# Editing a minibinder against an LppA family lipoprotein

The binder covers a patch of strands and neighbouring loops on an LppA family lipoprotein from Nocardia, a surface that mixes charged, polar and hydrophobic side chains. It is a helical miniprotein of 63 residues that reaches the target with its second and third helices and the loop between them.

Target sequence: MTRPRIGTATAHLMTAALLPMLLLTGCGETMLDGPQTYSPAEVRQAAENMRTWPSLETTEQQVTTAIQQIADSASAINPTLQWQWRRDRNSSGTCSGAYEDTDGWYVTTQLLVSDTPIPDTDWPQILQSATQIARSFGMDQVGVLIDRPGHHDVSFGSPDGNTLRFATFKTAVLDATTGCRYKQADLDKPHE

Starting binder: MTEEEELEKEFEEYWKKLQEASKKLNLPPPSKEDRESLLNRMKIYPDSPEYFEELIKAFLKKN

Predicted starting complex, target first:
Amino acid sequence: MTRPRIGTATAHLMTAALLPMLLLTGCGETMLDGPQTYSPAEVRQAAENMRTWPSLETTEQQVTTAIQQIADSASAINPTLQWQWRRDRNSSGTCSGAYEDTDGWYVTTQLLVSDTPIPDTDWPQILQSATQIARSFGMDQVGVLIDRPGHHDVSFGSPDGNTLRFATFKTAVLDATTGCRYKQADLDKPHE
Amino acid sequence: MTEEEELEKEFEEYWKKLQEASKKLNLPPPSKEDRESLLNRMKIYPDSPEYFEELIKAFLKKN
Repeated sequence: MTRPRIGTATAHLMTAALLPMLLLTGCGETMLDGPQTYSPAEVRQAAENMRTWPSLETTEQQVTTAIQQIADSASAINPTLQWQWRRDRNSSGTCSGAYEDTDGWYVTTQLLVSDTPIPDTDWPQILQSATQIARSFGMDQVGVLIDRPGHHDVSFGSPDGNTLRFATFKTAVLDATTGCRYKQADLDKPHE
Repeated sequence: MTEEEELEKEFEEYWKKLQEASKKLNLPPPSKEDRESLLNRMKIYPDSPEYFEELIKAFLKKN
């Protein structure tokens, strides 16, 4: 039985509540685009996926290594780019989507920052290198958010939820967020 | 109020604008991952509201 999301639009229910009663059977795709509920089977599949994936700790190490390799490659192309880690690492025990109801965690890395931005003349070569490095870590899904002179912002994503972000504007910046993962200690426990 | 608290308060205003714009455009609501990504980018360039406005526009255009 499909759970309709009509109740989450209470404002229209309060004023036009009598009208939506005729639509209790119909949840448009738009109404399903709000807060989503996942079946117990979808949550179990998410949990099973995470048992086949590396631990949170290993995944964090992998994306941190990718960040460092991209930064090193950029510096090899333009030696004026010098990188320093900034801000704090953050972790959360509340994942998104079907993973929200699992015991999974994700980590957002510190920022790796170059106070010297990447010039447009170097950006295409540096981006090509970053793309190949990200792909070698399984992040083969490329999203371009901003691409104009002096201002570039791209993301690399993996099917299992890792995201690496690479931007240049007033500074150049790399960071990453892991997909949802079990902590190593949780993977070491019996599943039942 | 600390500078971090002021930045986070300013971010909440942009976040509300993004949520309202997404609703008006009949787009999926932005995810928790989108929120964290945008907040992290705002923290990188805290004195550049033009950068953040451009990020919001690019986000809406991509969706």

All structures and outcomes here are a model's predictions, plausible but never measured. Edited positions always belong to the binder, and each variant was made from the best design so far.

## 1. Glu33Gln

Glu33, in helix 2, hydrogen-bonded to the target's Ser96. With Gln there, we'd expect binding on par with the starting design, which stayed the best. Gln33 only grazed Ser96, while the binder moved and set its Lys32 against the target's Thr94. The hydrogen bond seemed dispensable.

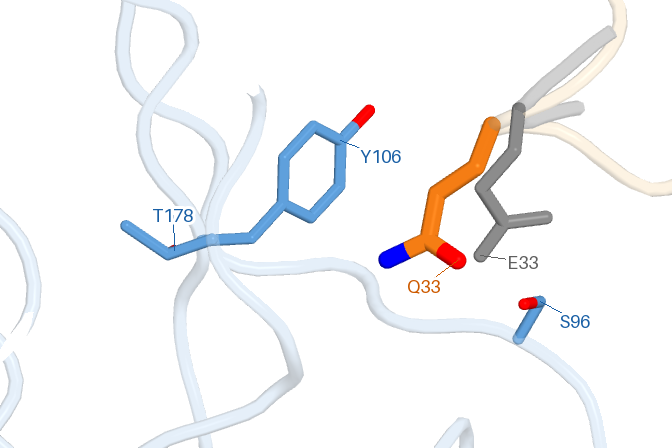
Glu33Gln near the target's Ser96 and Tyr106, with the old side chain gray, the new one orange and target residues blue. Only one of the repeated predictions is pictured each time, with dashes for its possible hydrogen bonds; the discussion ignores those that don't recur across predictions.

## 2. Tyr45Val

Tyr45, in the loop, lay against the target's Phe169, Thr171 and Val173 and hydrogen-bonded to the Thr171 backbone. Valine came out as probably a looser binder and was dropped. The model could not place this variant reliably, perhaps because valine has neither tyrosine's reach nor its hydroxyl.

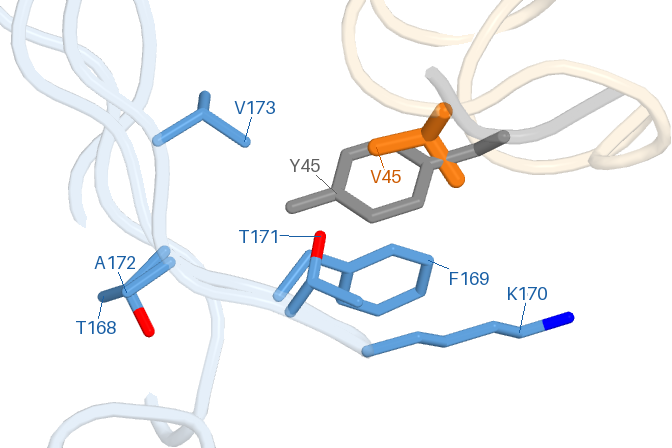
Tyr45Val beside the target's Phe169, Thr171 and Val173.

## 3. Lys62Arg

Lys62, near the end of helix 3, had no consistent contact with the target. Predicted binding increased, making this the best design so far. Arg62 brushed the target's Leu145, and the binder resettled with its Lys43 backbone hydrogen-bonded to the target's Arg87. That repositioning may have mattered more than arginine's own faint contact.

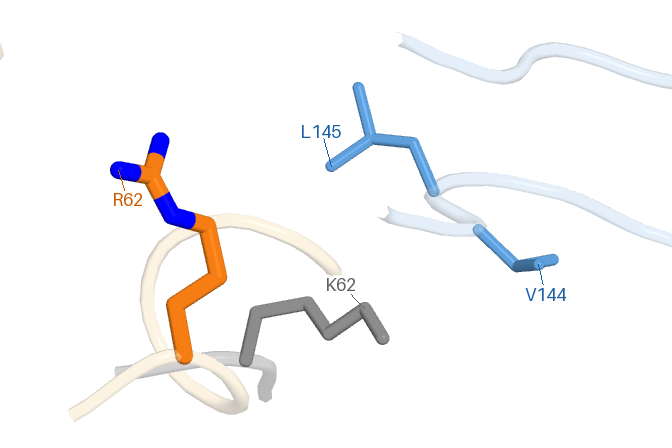
Lys62Arg near the target's Val144 and Leu145.

## 4. Glu33Asn

Glu33 now rested against the target's Ser96. The model said asparagine left the interface about as strong, so the edit was not kept. The shorter Asn33 made no lasting contact, again suggesting that touching Ser96 added little.

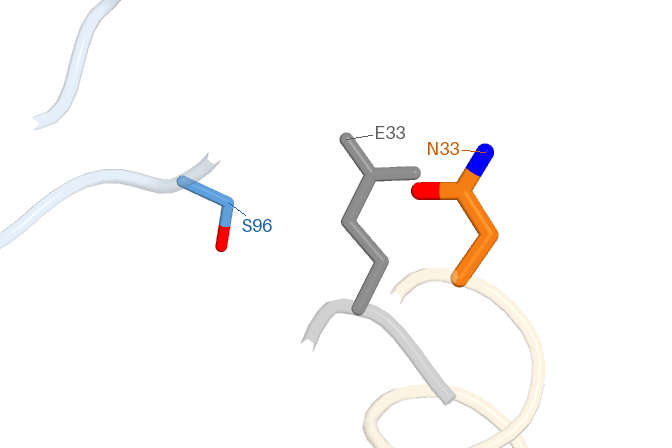
Glu33Asn near the target's Ser96.

## 5. Glu33Arg + Arg41Thr

Glu33 touched the target's Ser96, while Arg41, also in helix 2, lay against the target's Leu145 and Arg165 and formed a salt bridge with its Asp153. We'd expect weaker binding from this pair, which was discarded. No dependable binding mode emerged. Losing the salt bridge is a plausible cause, though the charge reversal at position 33 may have contributed.

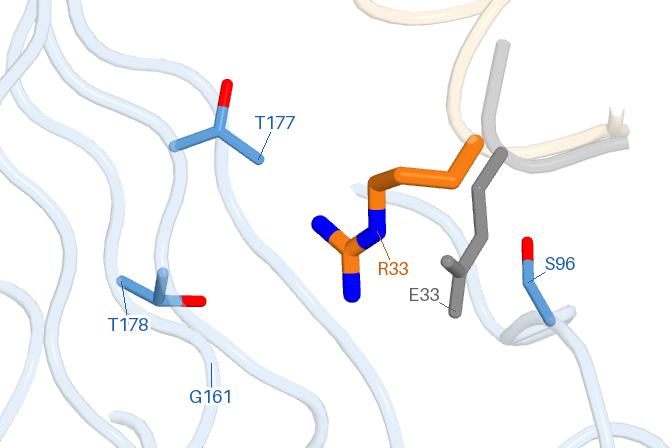
Glu33Arg laid onto the earlier design's pose, near the target's Ser96, Thr177 and Thr178.

## 6. Ser48Gly

Ser48, in the loop, hydrogen-bonded to the target's Lys170. Glycine was flagged as probably far looser and was rejected. The binder's placement became uncertain. Glycine has no side chain to offer the lysine, and it may also have made the loop too flexible.

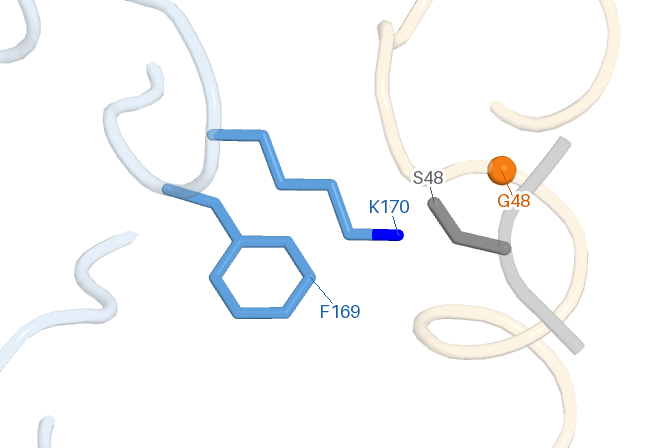
Ser48Gly laid onto the earlier design's pose, beside the target's Phe169 and Lys170.

## 7. Arg41Met + Glu54Ser

Arg41 paired with the target's Asp153. Glu54, in helix 3, formed a salt bridge with the target's Arg148, hydrogen-bonded to its His151 and touched its Ile146. Predicted binding fell sharply, and neither edit was kept. The model found no convincing arrangement, plausibly because both charge pairs were gone, though their separate costs are unknown.

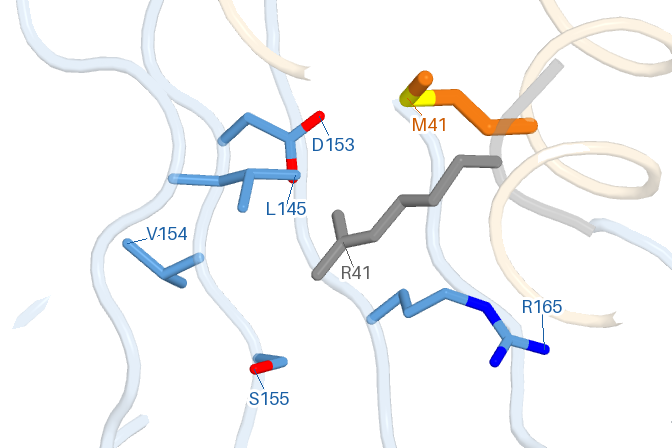
Arg41Met laid onto the earlier design's pose, near the target's Leu145, Asp153 and Arg165.

## 8. Phe52Trp + Arg62Lys

Phe52, in helix 3, had no regular target contact, and Arg62 only skimmed the target's Leu145. The model said the pair strengthened the interface greatly, and it became the best design so far.

Trp52 also stayed clear of the target, and Lys62 still skimmed Leu145. Elsewhere, the binder's Ile44 met the target's Leu111, and Tyr45 gained contact with the target's Lys170 and a hydrogen bond to its Thr171, while some other contacts lapsed. Since Lys62 merely restored the starting residue, the gain points to Trp52. The larger ring may have steadied the binder's own fold, but the contacts don't establish that.

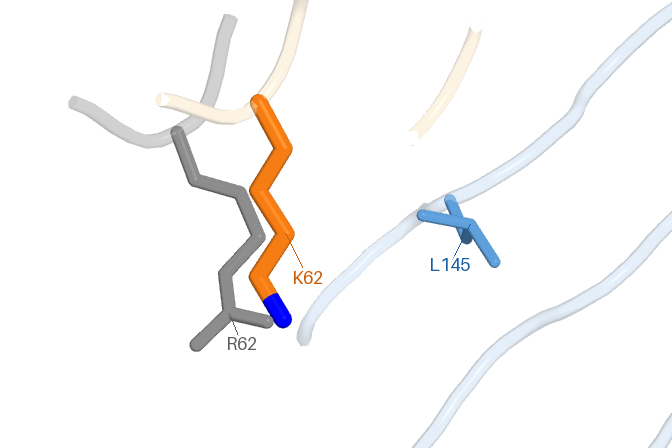
Arg62Lys near the target's Leu145.

## 9. Lys32Glu + Lys43Gln

In helix 2, Lys32 hydrogen-bonded to the backbone of the target's Thr94, and the Lys43 backbone to the target's Arg87. We'd expect much weaker binding from this variant, so it was set aside. Glu32 lost contact, and Gln43 only grazed the target's Arg87 and Leu111. The binder moved, undoing the recent gains of its Ile44 and Tyr45. Either edit could have caused the slip.

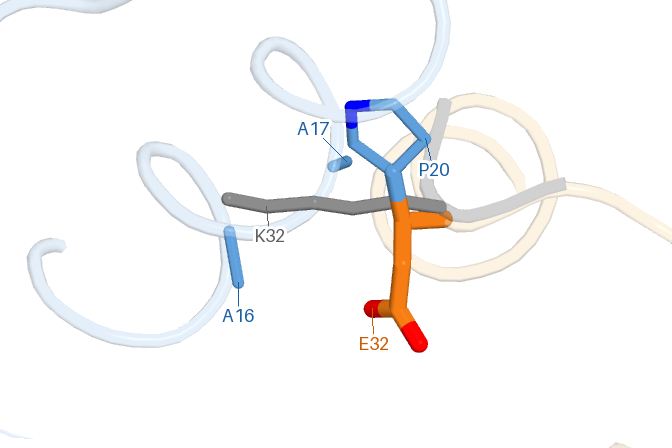
Lys32Glu with the old binder laid onto the new pose, shown with the target's Ala16, Ala17 and Pro20.

## 10. Ile44Thr + Ser48Asp

Ile44 sat against the target's Leu111 and Val173, and Ser48 hydrogen-bonded to its Lys170. This variant was probably tighter and became the best design so far. Thr44 hydrogen-bonded to the target's Arg165, and Asp48 formed a salt bridge with Lys170. The binder's Asn40 gained hydrogen bonds to the target's Arg87 and Asp175, while Lys43 lost its own. Both new side chains seem suited to their positively charged neighbours, but neither was tested alone.

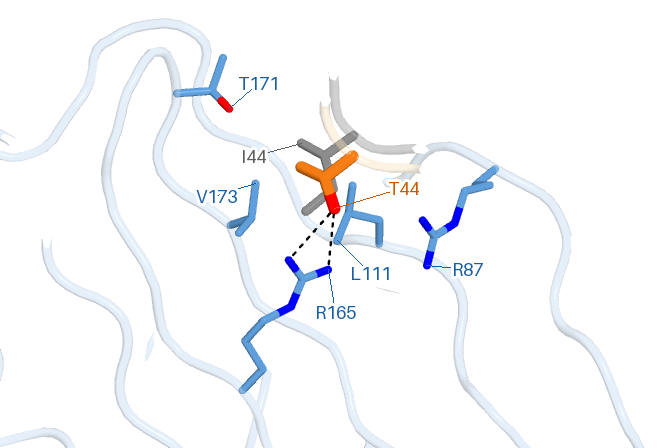
Ile44Thr among the target's Leu111, Arg165 and Val173.

## 11. Tyr45Phe + Phe59Trp

Tyr45 lay against the target's Phe169 and Lys170 and hydrogen-bonded to its Thr171, while Phe59, in helix 3, rested on the target's Leu145. Predicted binding dropped steeply, and the pair was discarded. Phe45 kept the ring contacts without the hydrogen bonds, Trp59 hardly reached Leu145, and the binder changed position. The missing hydroxyl may explain the loss, as may the extra bulk at position 59.

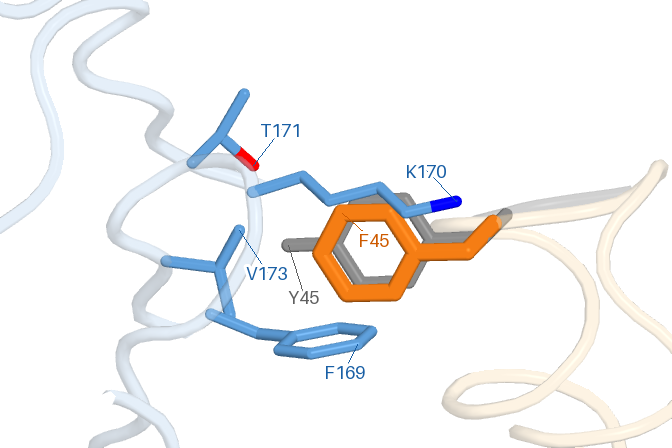
Tyr45Phe beside the target's Phe169, Lys170 and Thr171.

## 12. Pro28Gln + Tyr51Ile

Pro28, in a loop, made no persistent target contact, whereas Tyr51, in helix 3, nestled against the target's His151 and Phe169. The model said these edits weakened the interface severely, and they were not kept. Ile51 retained only Phe169, and the binder's Asn40 lost its hydrogen bonds. An aromatic ring probably spans this spot better, although Gln28, still out of contact, could have altered its loop.

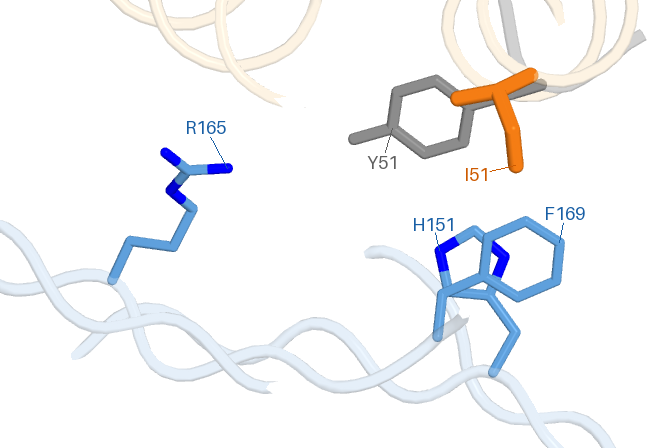
Tyr51Ile near the target's His151 and Phe169.

## 13. Glu36Ser

Glu36, in helix 2, by now only brushed the target's Tyr106. We'd expect about the same binding with serine, so Glu36 stayed. Ser36 brushed Tyr106 too, suggesting that this position contributed little.

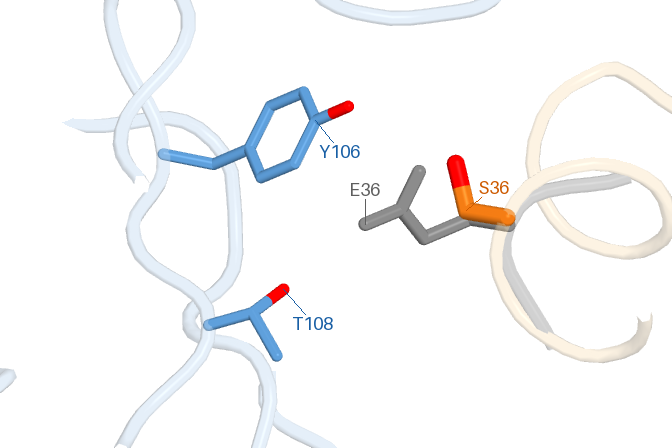
Glu36Ser near the target's Tyr106 and Thr108.

## 14. Asn40Leu

Asn40, in helix 2, hydrogen-bonded to the target's Arg87 and Asp175. The leucine variant was probably indistinguishable from the best design so far and did not replace it. Leu40 leaned on the target's Thr108, and the binder's Arg41 gained a hydrogen bond to the target's Ser155. These contacts may have compensated, or Asn40's bonds may have been worth little.

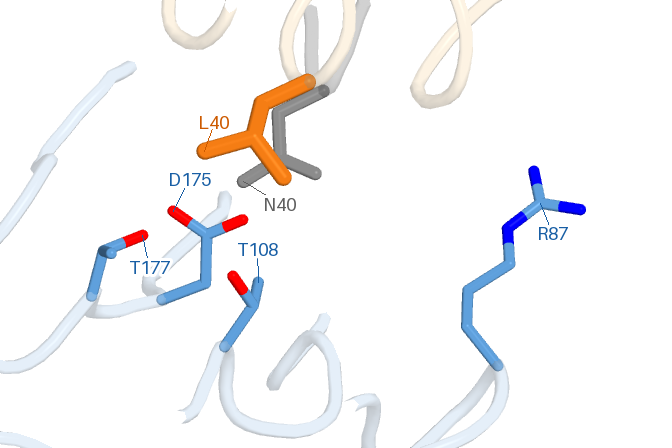
Asn40Leu among the target's Arg87, Thr108 and Asp175.

## 15. Arg41Phe + Asp48Phe

Arg41 and Asp48 formed salt bridges with the target's Asp153 and Lys170, respectively. Predicted binding decreased greatly, and both edits were dropped. The model could not settle on a placement. Bulky, uncharged rings are probably poor partners for these charged residues, though the blame cannot be divided.

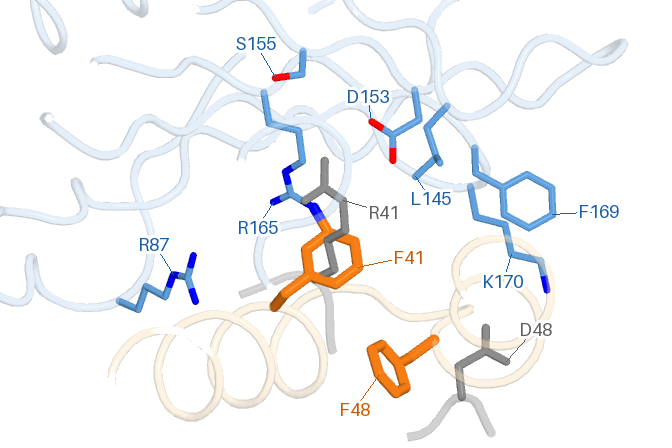
Arg41Phe + Asp48Phe laid onto the earlier design's pose, near the target's Asp153, Arg165 and Lys170.

## 16. Pro29Ala

Pro29, in a loop, did not engage the target. The model said alanine left the interface intact, and the best design so far stood. Ala29 made no lasting contact either, and the loop apparently tolerated losing this proline.

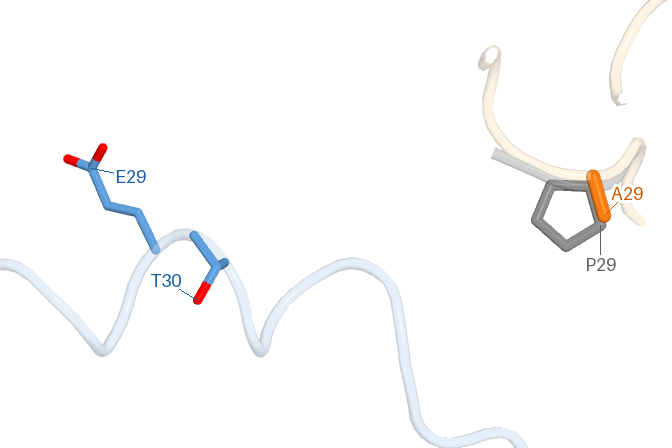
Pro29Ala shown with the target's Glu29 and Thr30.

## 17. Asn40Val + Leu55Asn

Asn40 hydrogen-bonded to the target's Arg87 and Asp175, while Leu55, in helix 3, lightly touched the target's Leu145 and Ile146. We'd expect far weaker binding, and the variant was rejected. The binder moved, Val40 made only glancing contacts, and Asn55 kept leucine's faint ones. Since position 40 had tolerated leucine, a polar Asn55 disturbing hydrophobic packing is a reasonable suspect. However, valine is also less favorable in a helix.

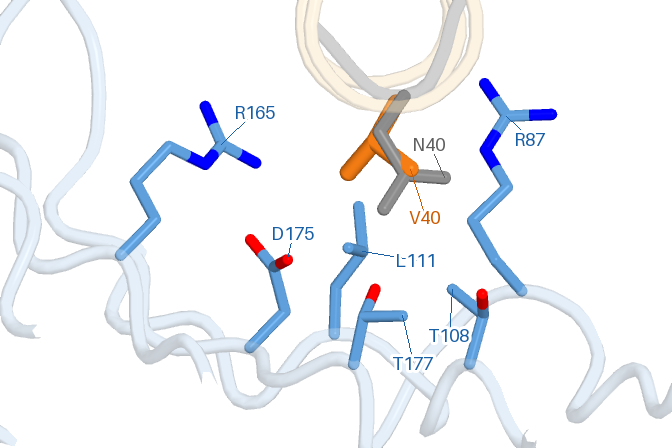
Asn40Val among the target's Arg87, Thr108 and Asp175.

## What this target wants

The best design overall was variant 10, which carried Ile44Thr + Ser48Asp + Phe52Trp relative to the start and was predicted to bind far better.

Final binder: MTEEEELEKEFEEYWKKLQEASKKLNLPPPSKEDRESLLNRMKTYPDDPEYWEELIKAFLKKN

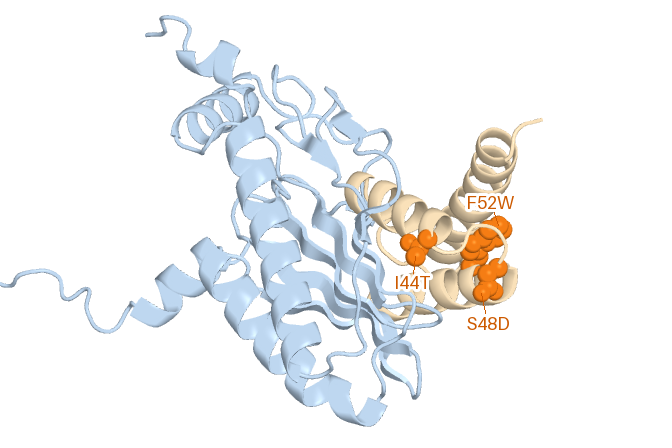
The final complex, with the target pale blue, the binder pale orange and the side chains that differ from the start as orange spheres.

The predictions favor complementary charges: the binder's Arg41 against the target's Asp153, Asp48 against its Lys170, and Glu54 against its Arg148. They also favor tyrosine at binder position 45, with its ring by the target's Phe169 and its hydroxyl within reach of Thr171, and an aromatic ring at 51 by the target's His151. A small polar residue at 44 appeared to suit the target's Arg165, while the binder's Ala58 and Phe59 gave the target's Leu145 hydrophobic cover. Much of this evidence came from paired edits, so individual roles remain inferences.

Away from the contact surface, the predictions favor tryptophan at binder position 52. Positions 29, 33, 36 and 40 accepted the single edits tried. The model argues against glycine at 48, valine at 45 and removing the charge pairs, and it suggests caution about replacing the lysines at 32 and 43 together or making position 55 polar.